# Reading a nanobody interface, edit by edit

The starting design is a 125-residue nanobody that lays its CDR3 along hydrophobic and loop residues of the target, a metallo-beta-lactamase domain-containing protein from the Terrabacteria group.

Target: MKLTENIYLVGGGPFGLSHEFDSSIYLVDCGNDFVLIDTGAGIDTYKIIDNVKKDGLNPEKISYIFLTHSHADHSSGAAELQKKLGAEVCISEIEADLLSSDDEKKLQLDVAKRSGLYSPDYTFKPCKASKLLKHNALIKVGKFTFRSIVVPGHSKGSICYYAELPEGKTLFTGDVVFFDGAIGLLNCEGSSLSDYREYINRIEDLNIEILLPGHFVFSLSNSDRHIKKAINSLRLLGIPKNFI

Starting design: QVQLVESGGGSVQAGGSLRLSCAASGNTSSIRVMGWFRQGPGKEREGVASIDLKSGGRYYTDSVKGRFTISQDNAKNTIYLQMNSLKPEDTAMYFCAGLVKGPRGVFSVYFEYYWGRGTQVTVSS

Predicted complex (target, then binder):
């Protein structure tokens, strides 16, 4: 589904675009090369490729896969797509070990299965990243440059990807910040309110036009208001608005 | 299940200093952030300062930066507000507040505020 001149939504369970466990999956048309943002849960991953084709795009032009973080609903499709497309898989250096792990306890997938978030027979598909990203790394893809902004809080190595596109300043936030300034705080290891409070300033003053989160509604205009609301809720004695 | 008790309020001349204390009791292990609100005559309650009890990270409203310092005891049950260079506009009832974070479900959380009864600070010109 085309969202803007250069941005497509090509997966997402709640949108009915791909498997029900999938986070939102974005594609950026960078000209001769494409970027895919996240990969879903690794179930029926062919639907993502089919959506790219239905939008009139050539999936072989996907040269980069940018992972926002290692949680299964975002990253478990990465290994299959890396093999099929020959794309370079990028993630924070901080989360690389989780991405490549098959230890369900380390991934907290055992708890997620017991709670009913995933079926008992669901398996995480490990991936070896092609490139490990540091905070403020710059990645040129075709005609655009992306900046990886590491914002701990939802996970230790969560990345917001920033780009200055013709349609406006764009931020792919994964599960860091959502529509209306909601945050992605979890009751699990690696998620931290203190990290959110310390590091949320890293996305301050970007003057974002377009916000593309890993869940819920995206925002295609005047989106800096969502970032400001999240920051204000985390400073002083604000009450954070949590996504769940 | 959390009780917050303020002390250290009083009257002082402009340019003077006061130190507020807030002691927490009850289920204090769930408190993540503590701080101070104030309410002046005919005004709405405003945040003054906060401290993250885990990281020690601090925030201040602009009107008190450089004059007020929030700190915590190492036991993490008491916070302090050192108020220097006091002005008449700092006259308010000062309330201690604690932000509790707790589990709601397997991965979800809730937030709840607890408040003290307040302590009066009066700065005469």
């Amino acid at each position: 589904m085309k969202l803007t001149e250069n941005i497509y939504l090509v997966g997402g369970g709640p949108f009915g675009l791909s498997h029900e466990f999938d986070s939102s999956i974005y594609l950026v048309d960078c000209g001769n090369d494409f970027v895919l943002i996240d990969t879903g849960a690794g179930i029926d991953t062919y639907k993502i490729i089919d959506n790219v084709k239905k939008d009139g795009l050539n999936p072989e032009k996907i040269s980069y896969i940018f992972l926002t973080h290692s949680h299964a609903d975002h990253s478990s499709g990465a290994a299959e797509l890396q093999k099929k497309l020959g794309a370079e898989v990028c993630i924070s250096e901080i989360e690389a070990d989780l991405l490549s792990s098959d230890d369900e306890k380390k991934l907290q997938l055992d708890v997620a299965k017991r709670s009913g978030l995933y079926s008992p027979d669901y398996t995480f598909k490990p991936c070896k990243a092609s490139k490990l990203l540091k905070h403020n790394a710059l990645i040129k893809v075709g005609k655009f440059t992306f900046r990886s902004i590491v914002v701990p809080g939802h996970s230790k190595g969560s990345i917001c990807y920033y780009a200055e596109l013709p349609e406006g300043k764009t931020l792919f936030t994964g599960d860091v910040v959502f529509f209306d300034g909601a945050i992605g705080l979890l009751n699990c290891e690696g998620s931290s309110l203190s990290d959110y409070r310390e590091y949320i300033n890293r996305i301050e003053d970007l003057n974002i036009e377009i916000l593309l989160p890993g869940h819920f509604v995206f925002s295609l205009s005047n989106s800096d208001r969502h970032i400001k609301k999240a920051i204000n809720s985390l400073r002083l004695l604000g009450i954070p608005k949590n996504f769940i | 299940q959390v009780q917050l008790v303020e002390s250290g309020g009083g009257s002082v001349q402009a340019g003077g200093s006061l130190r507020l204390s807030c002691a927490a009791s009850g289920n204090t292990s769930s408190i993540r952030v503590m701080g101070w609100f104030r309410q002046g005559p005919g005004k709405e309650r405003e945040g003054v300062a906060s401290i993250d009890l885990k990281s020690g990270g601090r925030y201040y409203t602009d009107s008190v930066k450089g004059r007020f310092t929030i700190s915590q005891d190492n036991a993490k049950n008491t916070i302090y507000l050192q108020m220097n260079s006091l002005k008449p506009e700092d006259t308010a009832m000062y309330f201690c507040a604690g932000l509790v974070k707790g589990p709601r479900g397997v991965f979800s959380v809730y937030f709840e505020y607890y408040w003290g009864r307040g302590t009066q600070v009066t700065v005469s010109s």

Its CDR2 meets the target's helical S194 and R197, while framework F37 rests against target L237. Numbering is sequential along each chain, not by an antibody scheme. Every structure, gain, loss and tie here is computed rather than measured.

## 1. R32→K/V33→P/V106→Y

Problem: In CDR1, R32 grazes target L193 and V33 contacts target R197; CDR3's V106 touches target S115. Is this variant predicted to bind worse?

Solution: No, about equally, so the starting design remains the working design. P33 adds target L193 and L237, and Y106 adds target V111 and R114. Contacts lost by binder Y59 and Y113 may offset these.

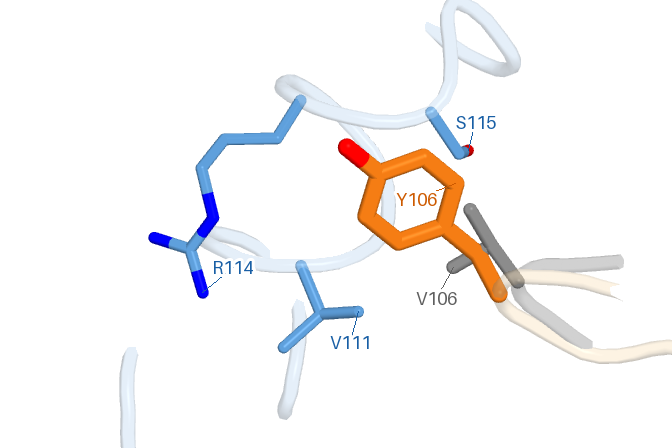
V106→Y beside target V111, R114 and S115, with the old side chain gray, the new orange and the target blue. These views use one predicted model apiece and draw its polar contacts as dashes; the discussion ignores those that don't recur across predictions.

## 2. V33→I/S50→N

Problem: V33 touches target R197, and CDR2's S50 hydrogen-bonds to R197 and the target's L236 backbone. What do these edits do to predicted affinity?

Solution: They leave it about level and are not kept. I33 also reaches target L237. N50 retains the R197 bond and switches to the target's R235 backbone, suggesting that another compact polar residue can serve.

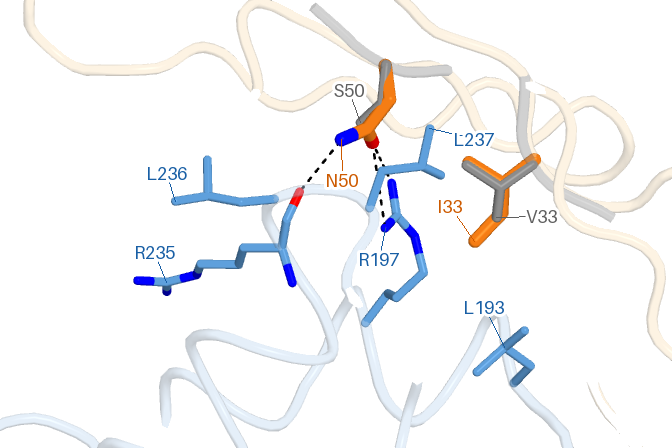
S50→N and V33→I with target R197 and R235–L237.

## 3. R32→S/S50→Y/Y113→R

Problem: R32 skims target L193, S50 bonds to target R197, and CDR3's Y113 bonds to the target's L237–G238 backbone. How does modelled recognition change?

Solution: It worsens sharply, and no reliable pose emerges. Tyrosine may crowd position 50, or arginine may suit the hydrophobic surroundings of 113 poorly, but neither is isolated.

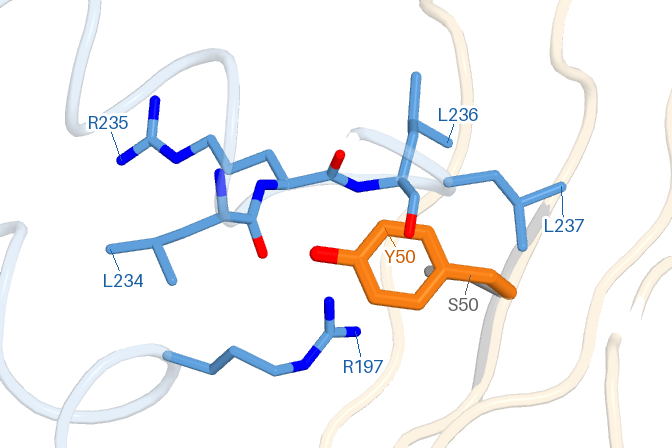
S50→Y laid onto the earlier pose, near target R197, L236 and L237.

## 4. R32→E/R58→T

Problem: R32 only brushes target L193, and CDR2's R58 has no lasting contact. Should we expect weaker binding?

Solution: No, predicted binding improves, and this becomes the working design. E32 settles against L193, while T58 stays clear. Removing two positive charges may help near the target's arginines, though the contacts explain little.

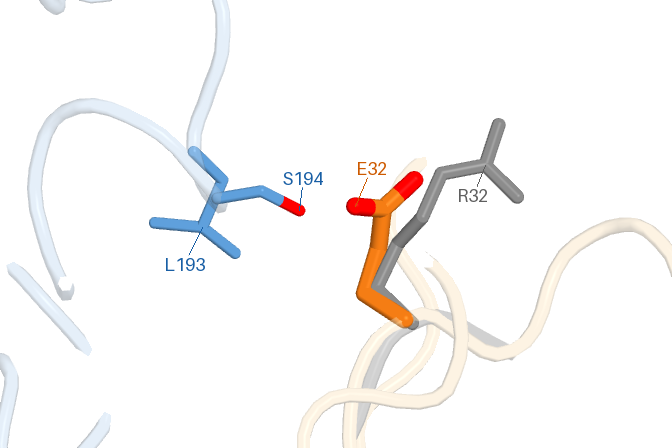
R32→E beside target L193 and S194.

## 5. G35→N/S50→Y/P103→I

Problem: CDR1's G35 grazes target L237, S50 bonds to target R197 and L236, and CDR3's P103 grazes target N187. What happens to computed affinity?

Solution: It falls, and the edits are dropped. I103 contacts N187 and N35 brushes L236, but Y50 makes neither of serine's hydrogen bonds. Binder D52 also loses its salt bridge to R197, so a bulky ring plausibly disrupts this polar cluster.

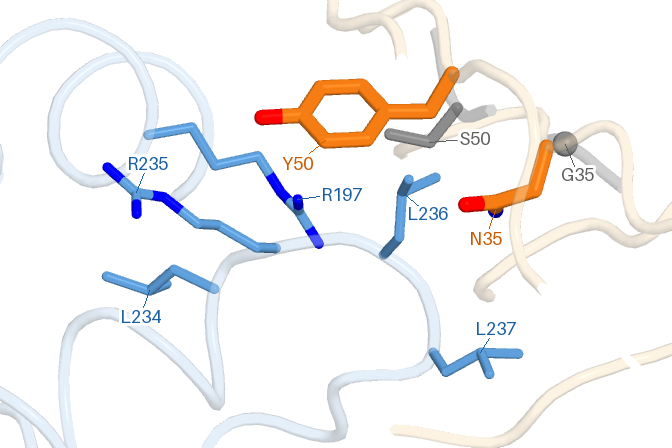
S50→Y and G35→N with target R197, L236 and L237.

## 6. R104→Y/F107→Q

Problem: In CDR3, R104 bonds to the target's I244 backbone, and F107 nestles against target V111, A112, L117 and C188. How is predicted recognition altered?

Solution: It is essentially unchanged, and the working design stands. Y104 loses contact. Q107 hydrogen-bonds to target S115 and preserves the backbone pairing with target N187, so an aromatic ring appears dispensable here.

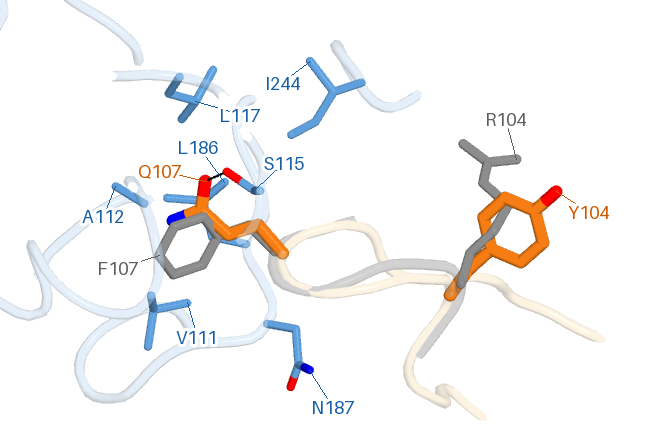
F107→Q and R104→Y with target V111, S115, N187 and I244.

## 7. F107→I/S108→F/V109→F

Problem: Along CDR3, F107 lies in the target's V111–L117 patch, S108 touches target I244, and V109 touches target N187. Is binding predicted to suffer?

Solution: Yes, badly, so nothing is kept. Both new rings reach target L186, while I107 loses target A112 and C188. Bulk at 109 or branching near the backbone at 107 may strain the loop.

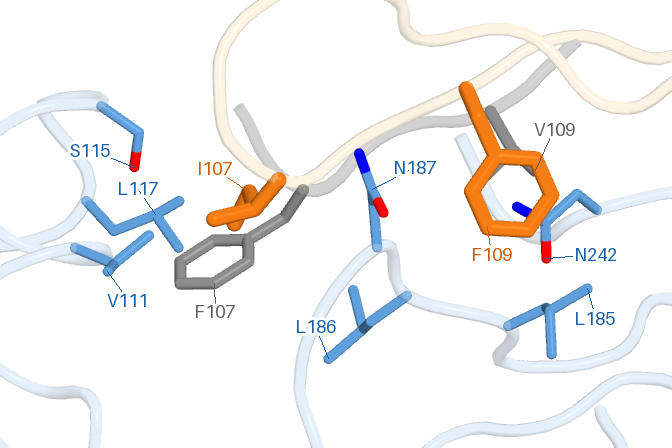
F107→I and V109→F with target V111, L117 and L185–N187.

## 8. G35→A/F107→I/V109→I

Problem: G35 skims target L237, while F107 and V109 both meet target N187. What do these modest edits do to expected affinity?

Solution: They reduce it greatly and are discarded. I109 adds target L185 and L186, but the pose shifts, and binder V33 and S50 lose contacts with target R197. As in variant 7, I107 accompanies a larger residue 109, so blame cannot be divided.

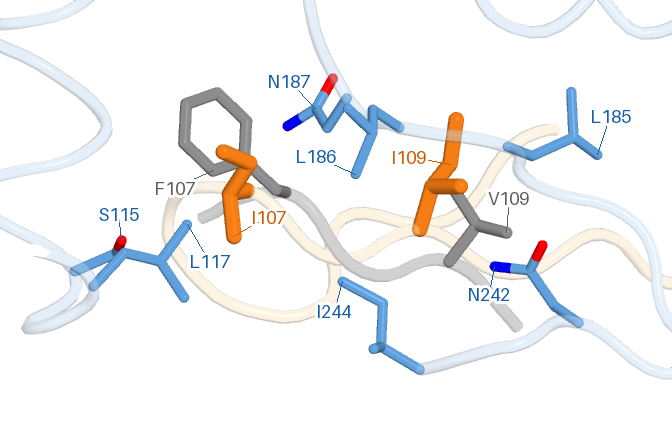
F107→I and V109→I with target S115, L117 and L185–N187.

## 9. V33→L/G35→P/Y59→R

Problem: V33 and G35 lie by target L237; CDR2's Y59 leans on target R235 and L236 and bonds to the target's R197 backbone. How does modelled recognition respond?

Solution: It deteriorates steeply, and the working design stays. R59 keeps the bond but brings positive charge near R197 and R235, probably causing repulsion. L33 loses L237, and proline may distort the strand at 35.

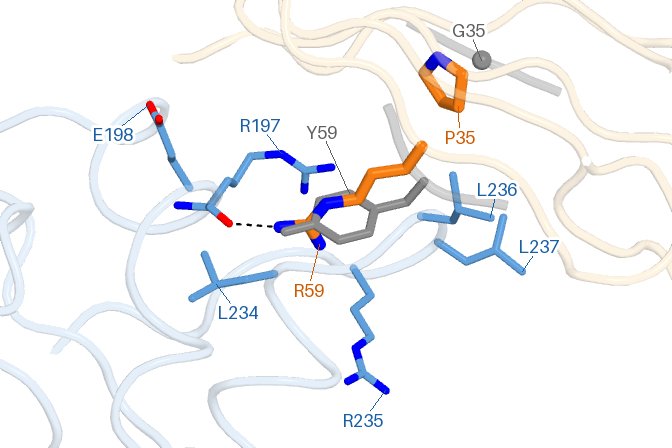
Y59→R and G35→P with target R197, R235 and L237.

## 10. G105→V/F107→L

Problem: CDR3's G105 grazes target N187, and F107 occupies the patch around target V111. Will the model show weaker binding?

Solution: Yes, and the edits are dropped. V105 has no stable contact, while L107 trades target A112 and C188 for S115. The loop may need glycine's flexibility, although either edit could be responsible.

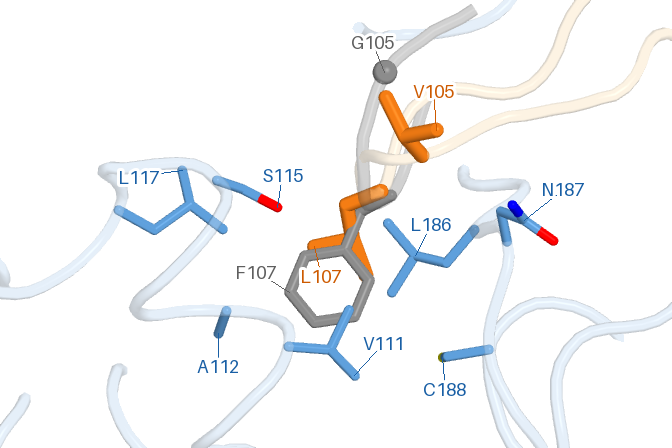
F107→L and G105→V with target V111, S115, L117 and N187.

## 11. S50→G/V109→K

Problem: S50 bonds to target R197 and L236, and V109 rests on target N187. What becomes of predicted affinity?

Solution: It plunges, with no trustworthy pose, so neither edit stays. Glycine removes a bonding hydroxyl, and lysine would put charge near target L185 and L186. Either could hurt.

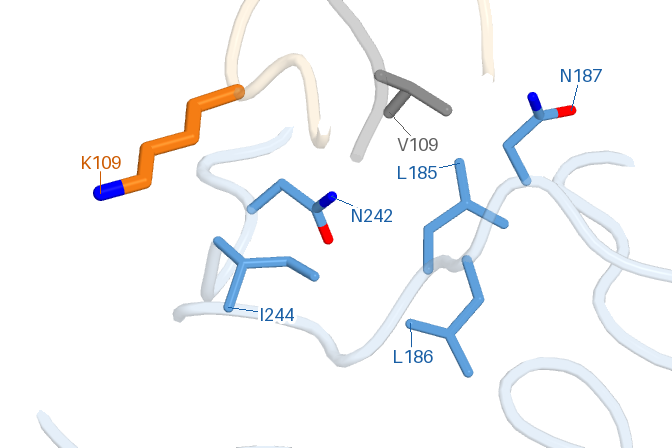
V109→K laid onto the earlier pose, near target L185–N187.

## 12. S55→T/F107→L/F111→L

Problem: CDR2's S55 has no persistent contact. In CDR3, F107 sits against target V111 and L117, and F111 against target L185, I239 and P240. How does computed recognition change?

Solution: It improves, giving a new working design. T55 brushes target S194, L107 touches target S115, L117 and L186, and L111 retains L185 and P240. Smaller side chains may seat the loop better, but F107→L also appears in variant 10, so its effect may depend on its partners.

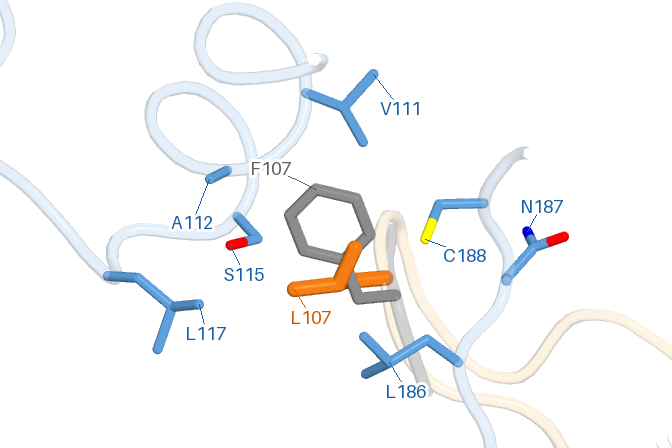
F107→L with target S115, L117, L186 and N187.

## 13. K101→V/S108→Y/Y113→L

Problem: In CDR3, K101 skims target L185, S108 touches target I244, and Y113 bonds to the target's L237–G238 backbone. Is this variant predicted to bind worse?

Solution: No, better, and all three edits join the working design. V101 grazes target L185 and L193, Y108 spans target L186 and I244, and L113 lies against target G238 and I239. Added hydrophobic contact may outweigh the lost hydrogen bonds. The ring at 108 in variant 7 was therefore not necessarily the problem.

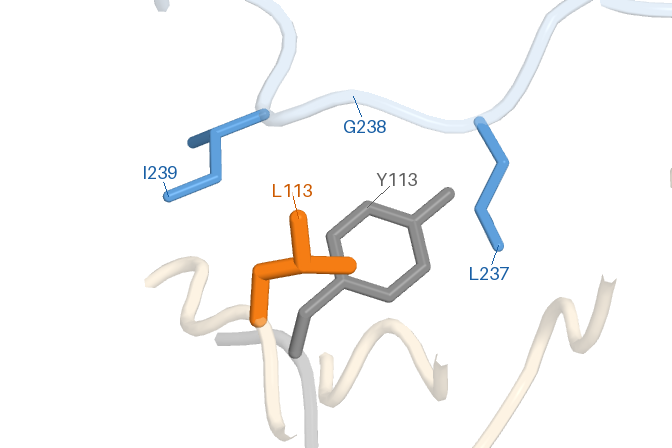
Y113→L beside target L237, G238 and I239.

## 14. V33→Y/I51→E/L99→V

Problem: V33 contacts target R197 and L237, CDR2's I51 grazes R197, and CDR3's L99 touches target P240. What is the effect on modelled affinity?

Solution: It drops heavily, and the edits are discarded. Y33 keeps both partners, but E51 loses contact, V99 leaves P240, and binder S50 loses its hydrogen bonds. Crowding at 33 or buried charge at 51 could be the cause.

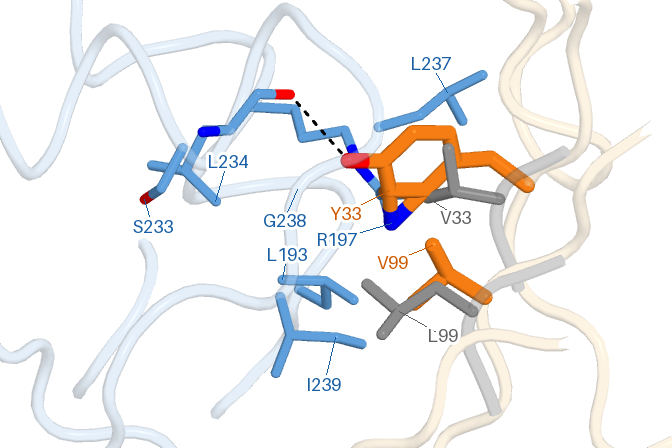
V33→Y and L99→V with target L193, R197 and L237.

## What this target wants

The best design is variant 13, which also carries the edits of variants 4 and 12. It has a confidently modelled interface and is predicted to bind far better than the start.

Final design: QVQLVESGGGSVQAGGSLRLSCAASGNTSSIEVMGWFRQGPGKEREGVASIDLKTGGTYYTDSVKGRFTISQDNAKNTIYLQMNSLKPEDTAMYFCAGLVVGPRGVLYVYLELYWGRGTQVTVSS

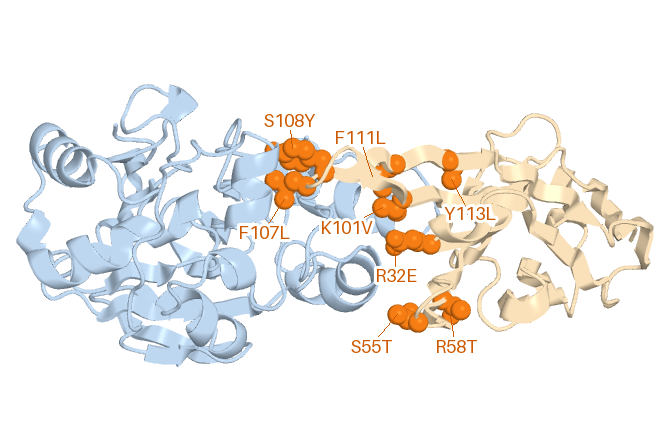
The final complex, target pale blue and binder pale orange, with changed side chains as orange spheres.

Around target R197, the predictions favor a small polar residue at binder position 50, the D52 salt bridge, Y59, and a compact nonpolar residue at 33. Along CDR3 they favor backbone pairing between 107 and target N187, leucines at 107, 111 and 113, and tyrosine at 108 against target L186 and I244.

They argue against tyrosine or glycine at 50, positive charge at 59, isoleucine at 107, and replacing G35 or V109. Because edits always come in groups, these preferences remain inferences.